# Fitting a nanobody to a loop, a strand edge and a helix tip

How does a binder grip a surface where greasy side chains sit among charges and exposed backbone? Covering nonpolar atoms usually pays, but every polar group stripped of water needs a new partner. That is the problem posed by this site on UPF0235 protein DVB33_08995, from a Verrucomicrobiota bacterium, where a proline-rich loop, short strands and the end of a helix come together.

The target sequence: MHDRKNHPSNDSSNGVTRPSLPPPAFITTQADGVTLAIKLQPRASKNEIGESLGCQLRVKVTAAPVDSAANEALLHLLAETLDHPRSKMELIRGHTARQKIVKIYGITAAAIAQRLVGE

The starting nanobody: QVQLVETGGGLVQAGGSLRLSCAASGRIFSKHPMAWFRQAPGTEREFVALISRIGFKNYADSVKGRFVISRDNDKNMAYLQMNSLKSEDTAIYYCGALTAVTVNTGGFEFEDAYWGQGTQVTVSS

A model of the two together, with the target as the first chain:
């Protein structure tokens, strides 16, 4: 069975009227990479990237809220999700808090947004 | 053959809630970000919410904190929970599976989408 597109007339073309989404507020562009504002949720049922929550990205990890375990789980999950080396990531703020800032070197805000939305 | 079907629209008083559903074929659903757009009479279709294949969610500023998008990949369903409805939310709501998505510093764009026929939401004061 063929999948057939069902087009409302105003969105089925290559026209310039397609809506655009604002860039994610949790990403801040820097000269050598980006920073991500994170709200970490430890002791979750699974590791997963969640949603924009104000100016933060919610991230769930299964690790206990012991600082080093949850922080490493966060960085590992980000590296896997973004397909970007763990060695290019550092926690620069919030080592003992759930609100954290992660620095990622060698990547653009657009590349991160593409990986999160991606086709 | 119909590829995407929205349900759950209707008339509701301001401050009320509605839940919209979108049923899609598995091939369309599993490959694409799912989104809700809306169009009021005399206006252009505007973005409401997006949920990516991995579960990342994004919302238009006008609905943040009031609307929640979700997907159930096992049932090939996307949902829009609409709370604290306002008269400004009155529109035809369309479910879309977005194709050829490109993200840049100004936001994201898409070249095409599979669209449903829409479901009317009317919020009375």
């Amino acid at each position: 069975m063929h999948d057939r597109k069902n087009h409302p007339s105003n969105d089925s073309s290559n026209g310039v009227t397609r809506p655009s989404l604002p860039p994610p507020a949790f990403i801040t562009t820097q000269a050598d990479g980006v920073t991500l504002a994170i709200k970490l949720q430890p002791r979750a049922s699974k590791n997963e990237i969640g949603e924009s929550l104000g100016c933060q990205l919610r991230v769930k990890v299964t690790a206990a809220p012991v600082d080093s375990a949850a922080n490493e789980a966060l960085l590992h999950l980000l590296a896997e999700t973004l397909d970007h080396p763990r060695s290019k990531m550092e926690l620069i703020r919030g080592h003992t808090a759930r609100q954290k800032i992660v620095k990622i070197y060698g990547i653009t805000a657009a590349a991160i947004a593409q990986r999160l939305v991606g086709e | 053959q119909v590829q995407l079907v929205e349900t759950g629209g209707g008339l509701v008083q301001a401050g009320g809630s509605l839940r919209l559903s979108c049923a899609a074929s598995g091939r369309i659903f599993s490959k694409h970000p799912m989104a809700w757009f809306r169009q009021a009479p005399g206006t252009e279709r505007e973005f409401v919410a997006l949920i990516s294949r991995i579960g990342f969610k994004n919302y238009a500023d006008s609905v943040k904190g009031r609307f929640v998008i979700s997907r159930d990949n096992d049932k090939n369903m996307a949902y829009l929970q609409m709370n604290s409805l306002k008269s400004e939310d009155t529109a035809i709501y369309y479910c879309g599976a977005l194709t050829a998505v490109t993200v840049n510093t100004g936001g994201f764009e898409f070249e095409d989408a599979y669209w449903g026929q829409g479901t009317q939401v009317t919020v009375s004061s």

Numbering runs sequentially along each chain, with no antibody scheme. Nothing here is assayed: all structures and effects on binding are model predictions. Each step makes one or more substitutions in the incumbent, the best binder so far, and is compared with it.

## CDR2 and its surroundings

Step 1. Do I28T in CDR1 and I54L in CDR2 do anything to binding?

Result: Yes, they are predicted to weaken it. In the incumbent, I28 rests on target D3 and I54 on target L116. Threonine trims nonpolar surface and leucine moves a branch point, so either could spoil a fit, but the variant cannot be placed reliably enough to tell. Both isoleucines stay.

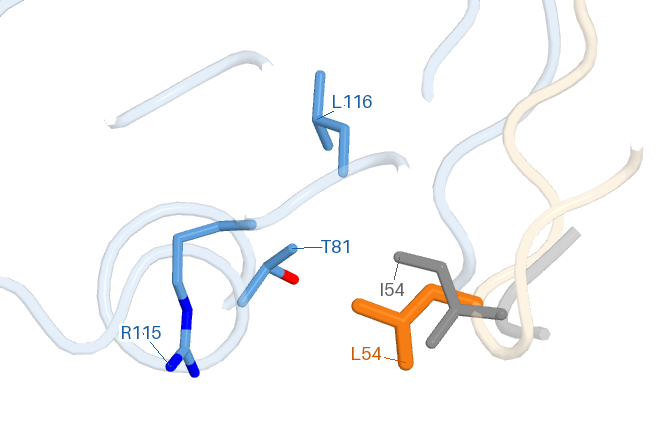
I54L near target R115 and L116, with the old side chain gray, the new one orange and target residues blue. The close-ups each come from a single predicted structure, whose polar contacts are dashed; the description keeps to bonds found in a majority of the models.

Step 2. Should I expect N58I, in CDR2, to boost binding?

Result: Yes, a boost is predicted. The asparagine only grazes target L21 and P22, whereas isoleucine settles against P22 as the pose shifts. A hydrocarbon side chain probably suits the proline ring better than a water-loving amide does. N58I joins the incumbent.

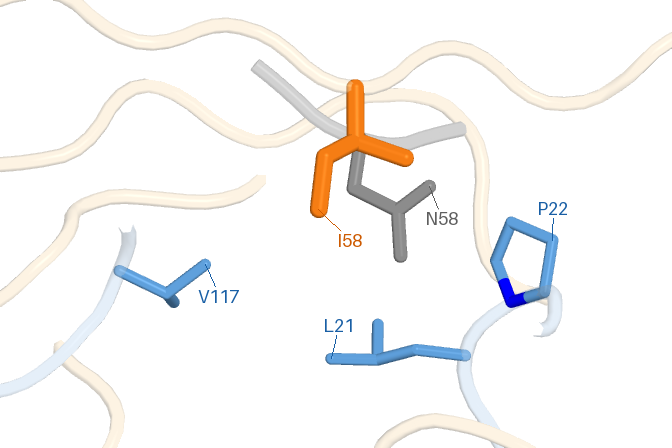
N58I beside target L21, P22 and V117.

Step 3. I only have budget for improvements. Does S52D in CDR2 with V103L in CDR3 qualify?

Result: It doesn't; predicted binding falls sharply. The binder's S52 hydrogen-bonds to the backbone of target L116 and touches V117, while its V103 lies on target A110 and A113. No dependable pose emerges. Aspartate may bury a charge where a hydroxyl fits, though the longer leucine could also contribute. Both are dropped.

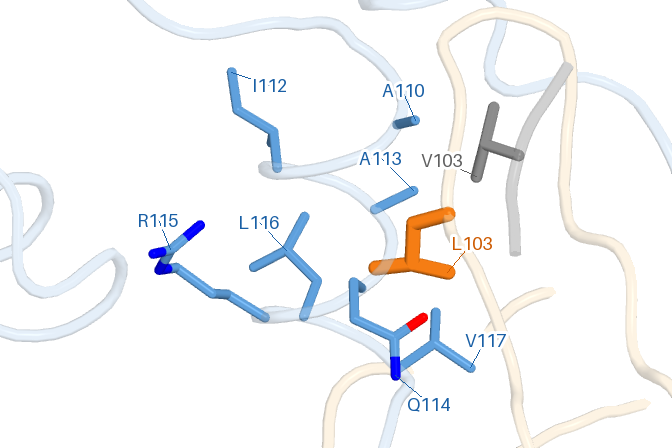
V103L laid onto the incumbent's pose, near target A110, A113 and Q114.

## The helix face and the proline-rich loop

Step 4. Do L98D and T102S, both in CDR3, change binding at all?

Result: Not really, the prediction is neutral. Binder L98 merely brushes target L21, and aspartate finds no lasting partner. Threonine and serine at 102 both skim target Q114. The pose moves, but these positions seem peripheral, and the incumbent stands.

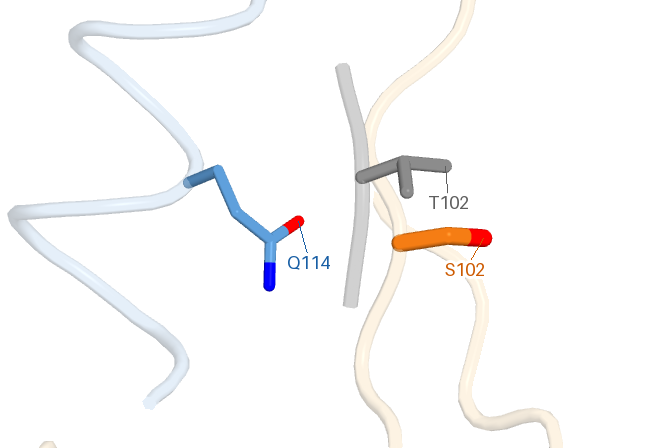
T102S next to target Q114.

Step 5. Should I expect a boost from F56S in CDR2 with G107A in CDR3?

Result: No, expect a steep decline. The binder's F56 nestles among target F26, E51, L57, L116 and V117, while its G107 lightly touches target L21 through P24. The variant's placement is uncertain. Serine cannot fill the space of a phenyl ring, making F56S the likelier cause, although it is not tested alone. Neither is kept.

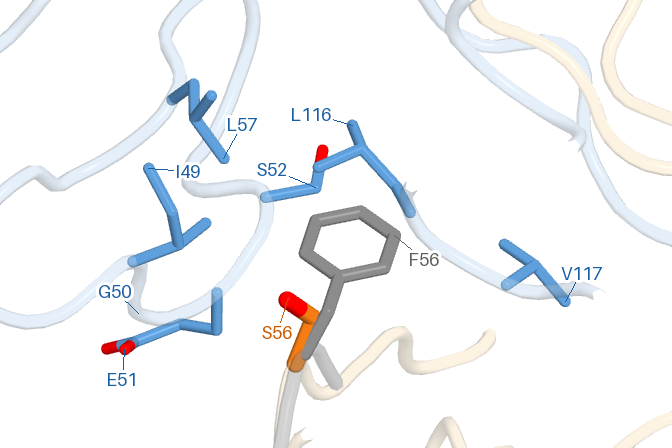
F56S laid onto the incumbent's pose, among target E51, L57, L116 and V117.

Step 6. Does P33K in CDR1 with F110L in CDR3 earn a place in the budget?

Result: It doesn't; modelled binding goes down. Lysine still meets target V117 and leucine still meets target P19, but the pose shifts. Binder V103 gains contact with target Q114, while binder K57 loses its backbone hydrogen bond to target S52. A bulky charge beside valine, or a smaller surface against proline, could be responsible. The incumbent holds.

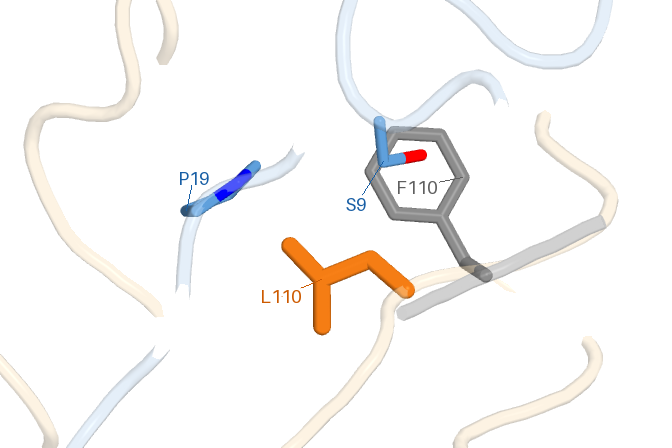
F110L near target S9 and P19, with the old binder laid onto the new pose.

Step 7. Do S52I and F56N in CDR2, with F110L in CDR3, affect binding?

Result: Yes, they greatly weaken it in the model. The binder gives up the hydroxyl that bonds to target L116, the ring beside target F26 and L57, and the ring on target P19. Each loss is a plausible cost, but with no trustworthy pose they cannot be separated. All are discarded.

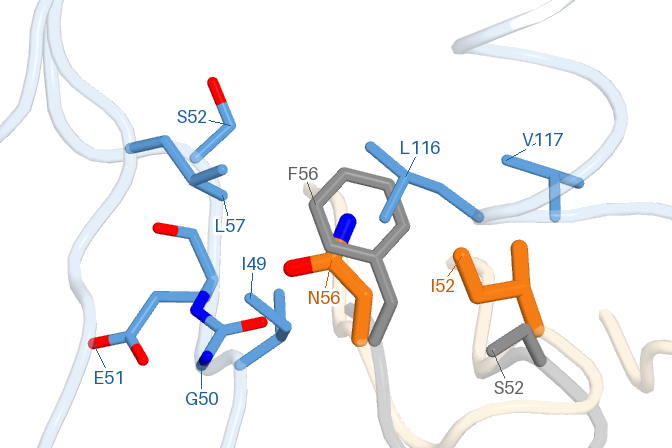
F56N and S52I laid onto the incumbent's pose, near target L57, L116 and V117.

Step 8. Should I expect A100L and G107V, in CDR3, to boost binding?

Result: Yes, a boost is likely, according to the model. Leucine just reaches target Q114, where alanine has no stable contact, and valine grazes only P24 of the target stretch that glycine skims. Those touches explain little. The benefit may be indirect, since binder F56 now meets target S52 and binder F108 meets target P23. Both substitutions carry forward.

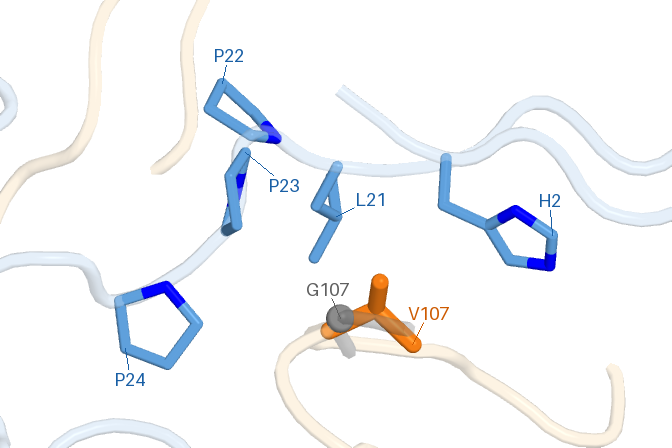
G107V beside target L21, P22, P23 and P24.

## The strand edge and CDR3

Step 9. On a budget for improvements only, does K57A in CDR2 qualify?

Result: It doesn't; predicted binding drops a long way. Alanine keeps the backbone hydrogen bonds to target G50 and S52 but loses the lysine's contact with target E51. The pose shifts, and binder F108 leaves target P23. In this setting, the side chain may help hold the binder in position. The incumbent keeps K57.

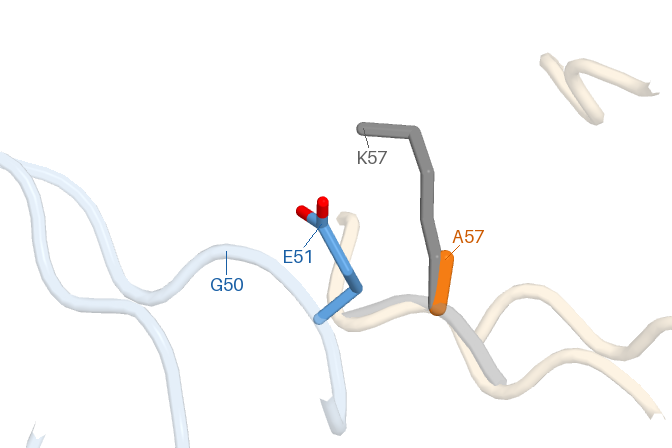
K57A beside target G50 and E51.

Step 10. Do T99R and F108W, in CDR3, do anything to binding?

Result: Yes, they are predicted to strengthen it. Threonine hardly reaches target E119, but arginine forms a salt bridge with it. Tryptophan keeps the phenylalanine's contacts with target P23, P24, A113 and V117, and trades packing on L21 for a backbone hydrogen bond to it.

Nearby, binder F110 gains a backbone bond to target P19, and binder L100 and V107 reach target A113 and S20, respectively. Binder F47 and L50 let go of target P22 and V117. The charge pair, the broader ring or both may seat CDR3 better, and both are adopted.

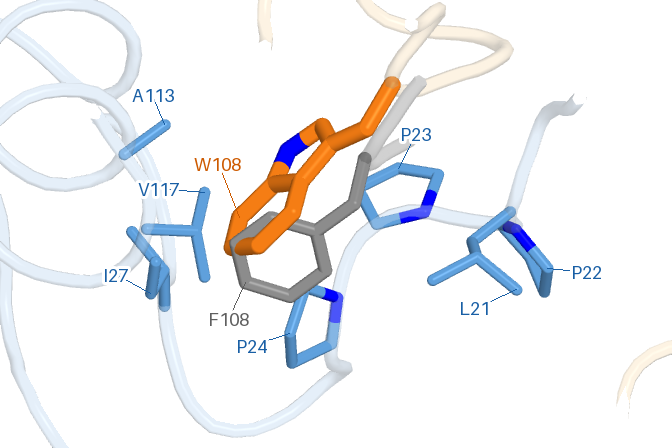
F108W among target L21, P23, P24, A113 and V117.

Step 11. Should I expect L100H and F110D, in CDR3, to boost binding?

Result: No, expect a large decline. Binder L100 covers target A113, Q114 and V117, whereas histidine makes no steady contact. Binder F110 lies on target P19, L21 and V117; aspartate touches R18 instead and loses the backbone bond to P19. The shifted pose picks up packing elsewhere but pulls binder R53 and R99 off target E119. Polar groups seem ill suited to this largely greasy patch, and neither stays.

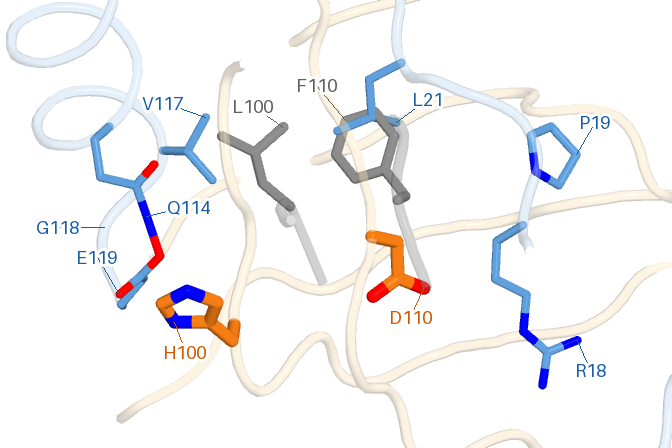
F110D and L100H near target R18, P19, L21, Q114 and V117.

## Around target V117 and the interface rim

Step 12. Does P33T in CDR1 with T105S in CDR3 deserve the budget?

Result: It does; predicted binding goes up. Proline only brushes target V117, while threonine hydrogen-bonds to its backbone. Binder position 105 stays in faint contact with target P23. The new bond is the likelier explanation, though the pair is not separated. Both enter the incumbent.

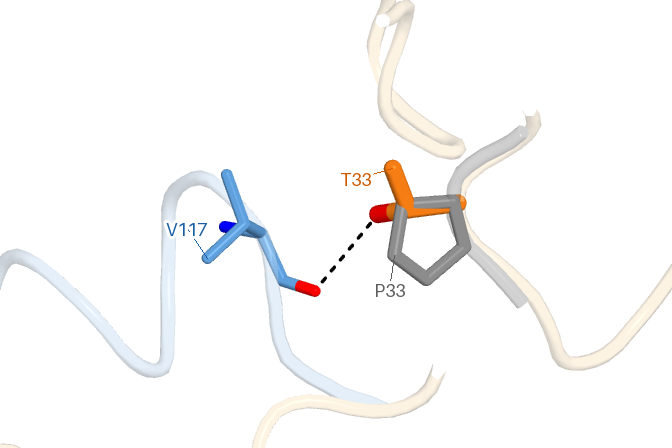
P33T beside target V117.

Step 13. Does K57A in CDR2, with D112V and A113V in CDR3, change binding?

Result: Yes, the model has it strengthening. Binder D112 barely reaches target R18, but valine lies on P19 and forms a backbone hydrogen bond with T17. Binder position 113 has no steady contact either way. Binder I58 now meets target L21, and W108 reaches target I27.

This time A57 keeps both its backbone bonds and its contact with target E51. The cost of K57A in step 9 therefore seems to depend on context, or is outweighed here. All three are retained.

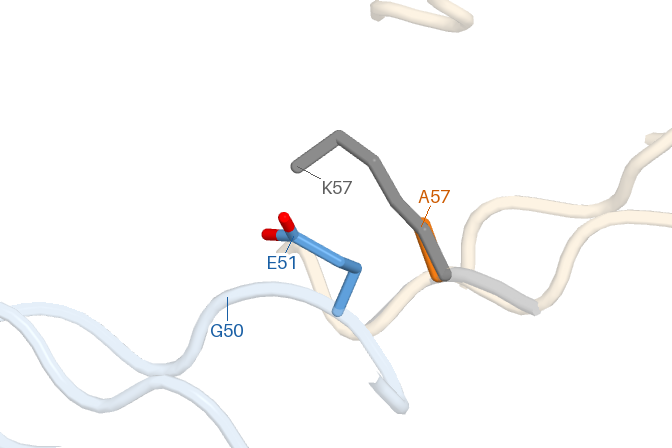
K57A next to target G50 and E51.

Step 14. Should I expect a boost from T33F, in CDR1?

Result: No, expect a severe decline. Phenylalanine presses on target V117 but cannot make threonine's bond to its backbone. Hydrogen bonds from binder R53 to target E119 and binder A57 to target G50 also disappear, and binder F56 trades target I49 for P24. The ring probably crowds a spot suited to a small side chain. T33 stays.

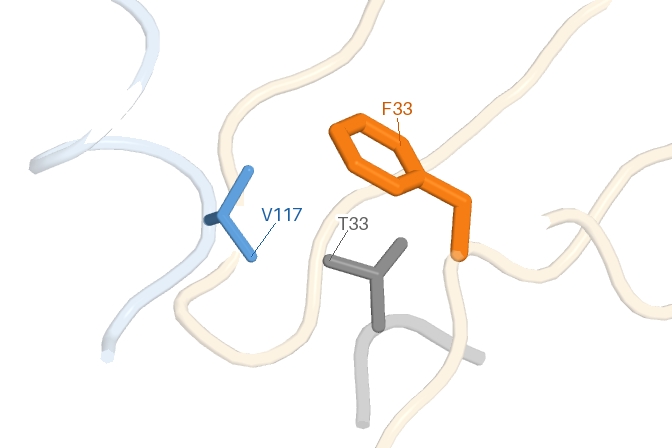
T33F against target V117.

Step 15. Does L100M with E111R, both in CDR3, qualify as an improvement?

Result: It doesn't; computed binding is far lower. Leucine spans target A113, Q114, V117 and G118, but methionine only skims E119. Position 111 is marginal near target T17 in both forms, though arginine brings positive charge toward target R18. The pose moves, and binder I58, V103 and W108 lose contacts, despite W108 gaining target L21. Leucine's branched shape may matter, as may the charge reversal. Neither is kept.

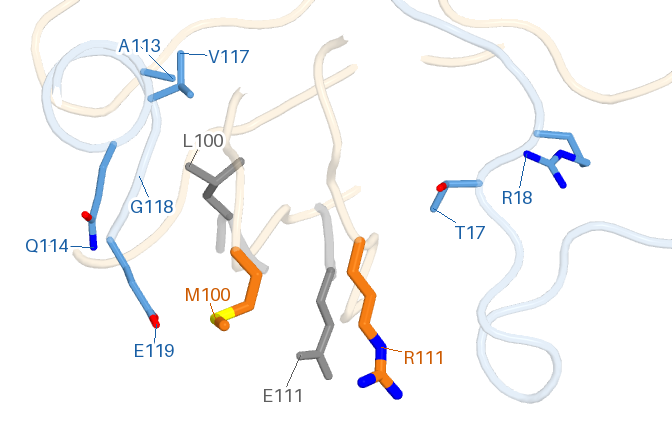
L100M and E111R near target T17, R18, Q114, V117 and E119.

Step 16. Do S52K and G55P in CDR2, with T102L in CDR3, affect binding?

Result: Yes, they are predicted to weaken it drastically. Binder G55 only skirts target I49 and G50, and T102 skirts target R18. Lysine removes the hydroxyl bonded to target L116, and proline may distort the CDR2 turn. The model offers no credible pose to check either idea, and the incumbent remains.

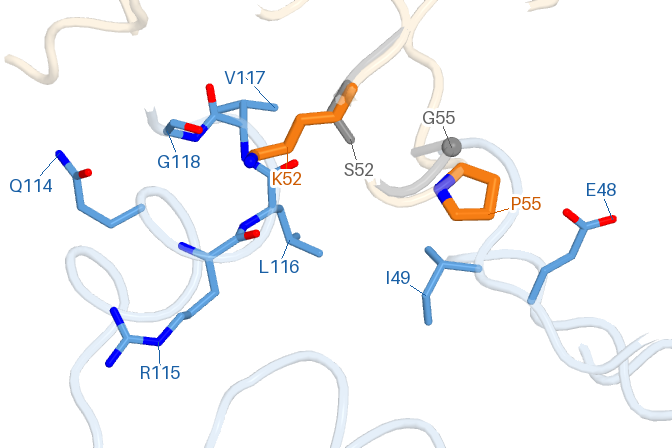
S52K and G55P laid onto the incumbent's pose, near target I49, L116 and V117.

Step 17. Should I expect K31R in CDR1, S52F in CDR2 and V112Q in CDR3 to boost binding?

Result: No, expect a major decline. Arginine turns a faint touch on target E119 into a salt bridge and a backbone bond. However, binder F52 lies on target P24, L116 and V117 without serine's hydrogen bond, and binder F56 loses target I49 and L116. Glutamine moves to target V16, giving up valine's hold on T17 and P19. The new contacts apparently cannot repay these losses, so all three are dropped.

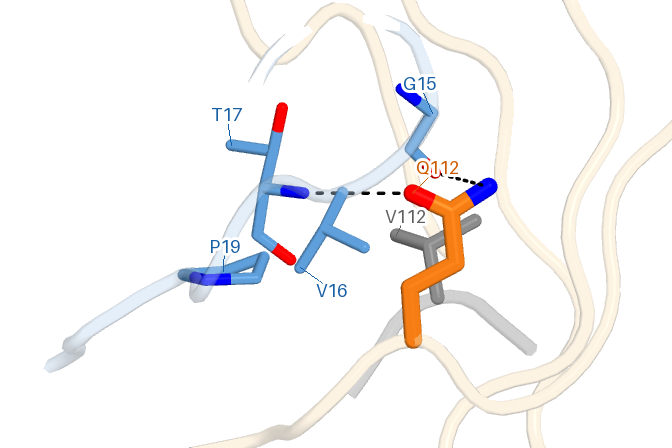
V112Q near target V16, T17 and P19.

## What the target wants

The best design comes from step 13 and is predicted to bind far better than the start, with a confidently modelled interface. It carries P33T, K57A, N58I, T99R, A100L, T105S, G107V, F108W, D112V and A113V.

Its sequence: QVQLVETGGGLVQAGGSLRLSCAASGRIFSKHTMAWFRQAPGTEREFVALISRIGFAIYADSVKGRFVISRDNDKNMAYLQMNSLKSEDTAIYYCGALRLVTVNSGVWEFEVVYWGQGTQVTVSS

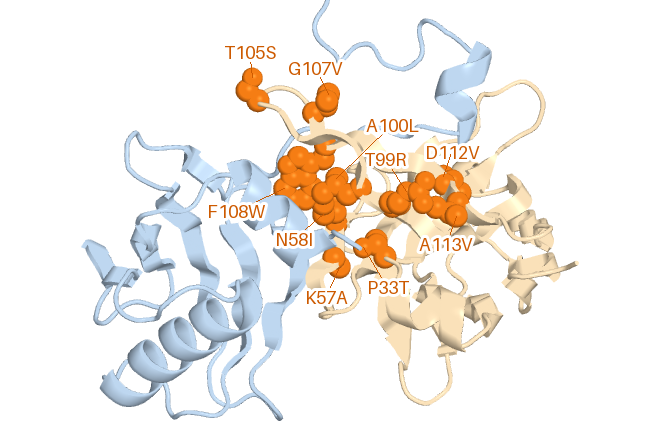
The final complex, with the target pale blue, the binder pale orange and side chains that differ from the start as orange spheres.

The predictions favor a nonpolar grip around target L116, V117 and the proline-rich loop. On the binder, that means aromatic rings at F56, W108 and F110, with branched aliphatic side chains at I54, I58, L100, V103 and V112.

They also favor pairing with exposed target backbone. Small hydroxyl side chains at binder T33 and S52 bond to target V117 and L116, and binder R53 reaches the backbone of G118 and E119. The binder's own backbone pairs with the target strand through A57, and with target L21, P19 and T17 through W108, F110 and V112. Binder E109 forms a salt bridge with target R18, while the bridge from R99 does not appear in the final interface.

The predictions argue against bulk or charge at binder positions 33 and 52, shrinking the rings at 56 and 110, and replacing L100 with histidine or methionine. Most of that evidence comes from combined substitutions, so it is best read as a pattern: the modelled site prefers well-fitted nonpolar side chains that leave its backbone hydrogen bonds intact.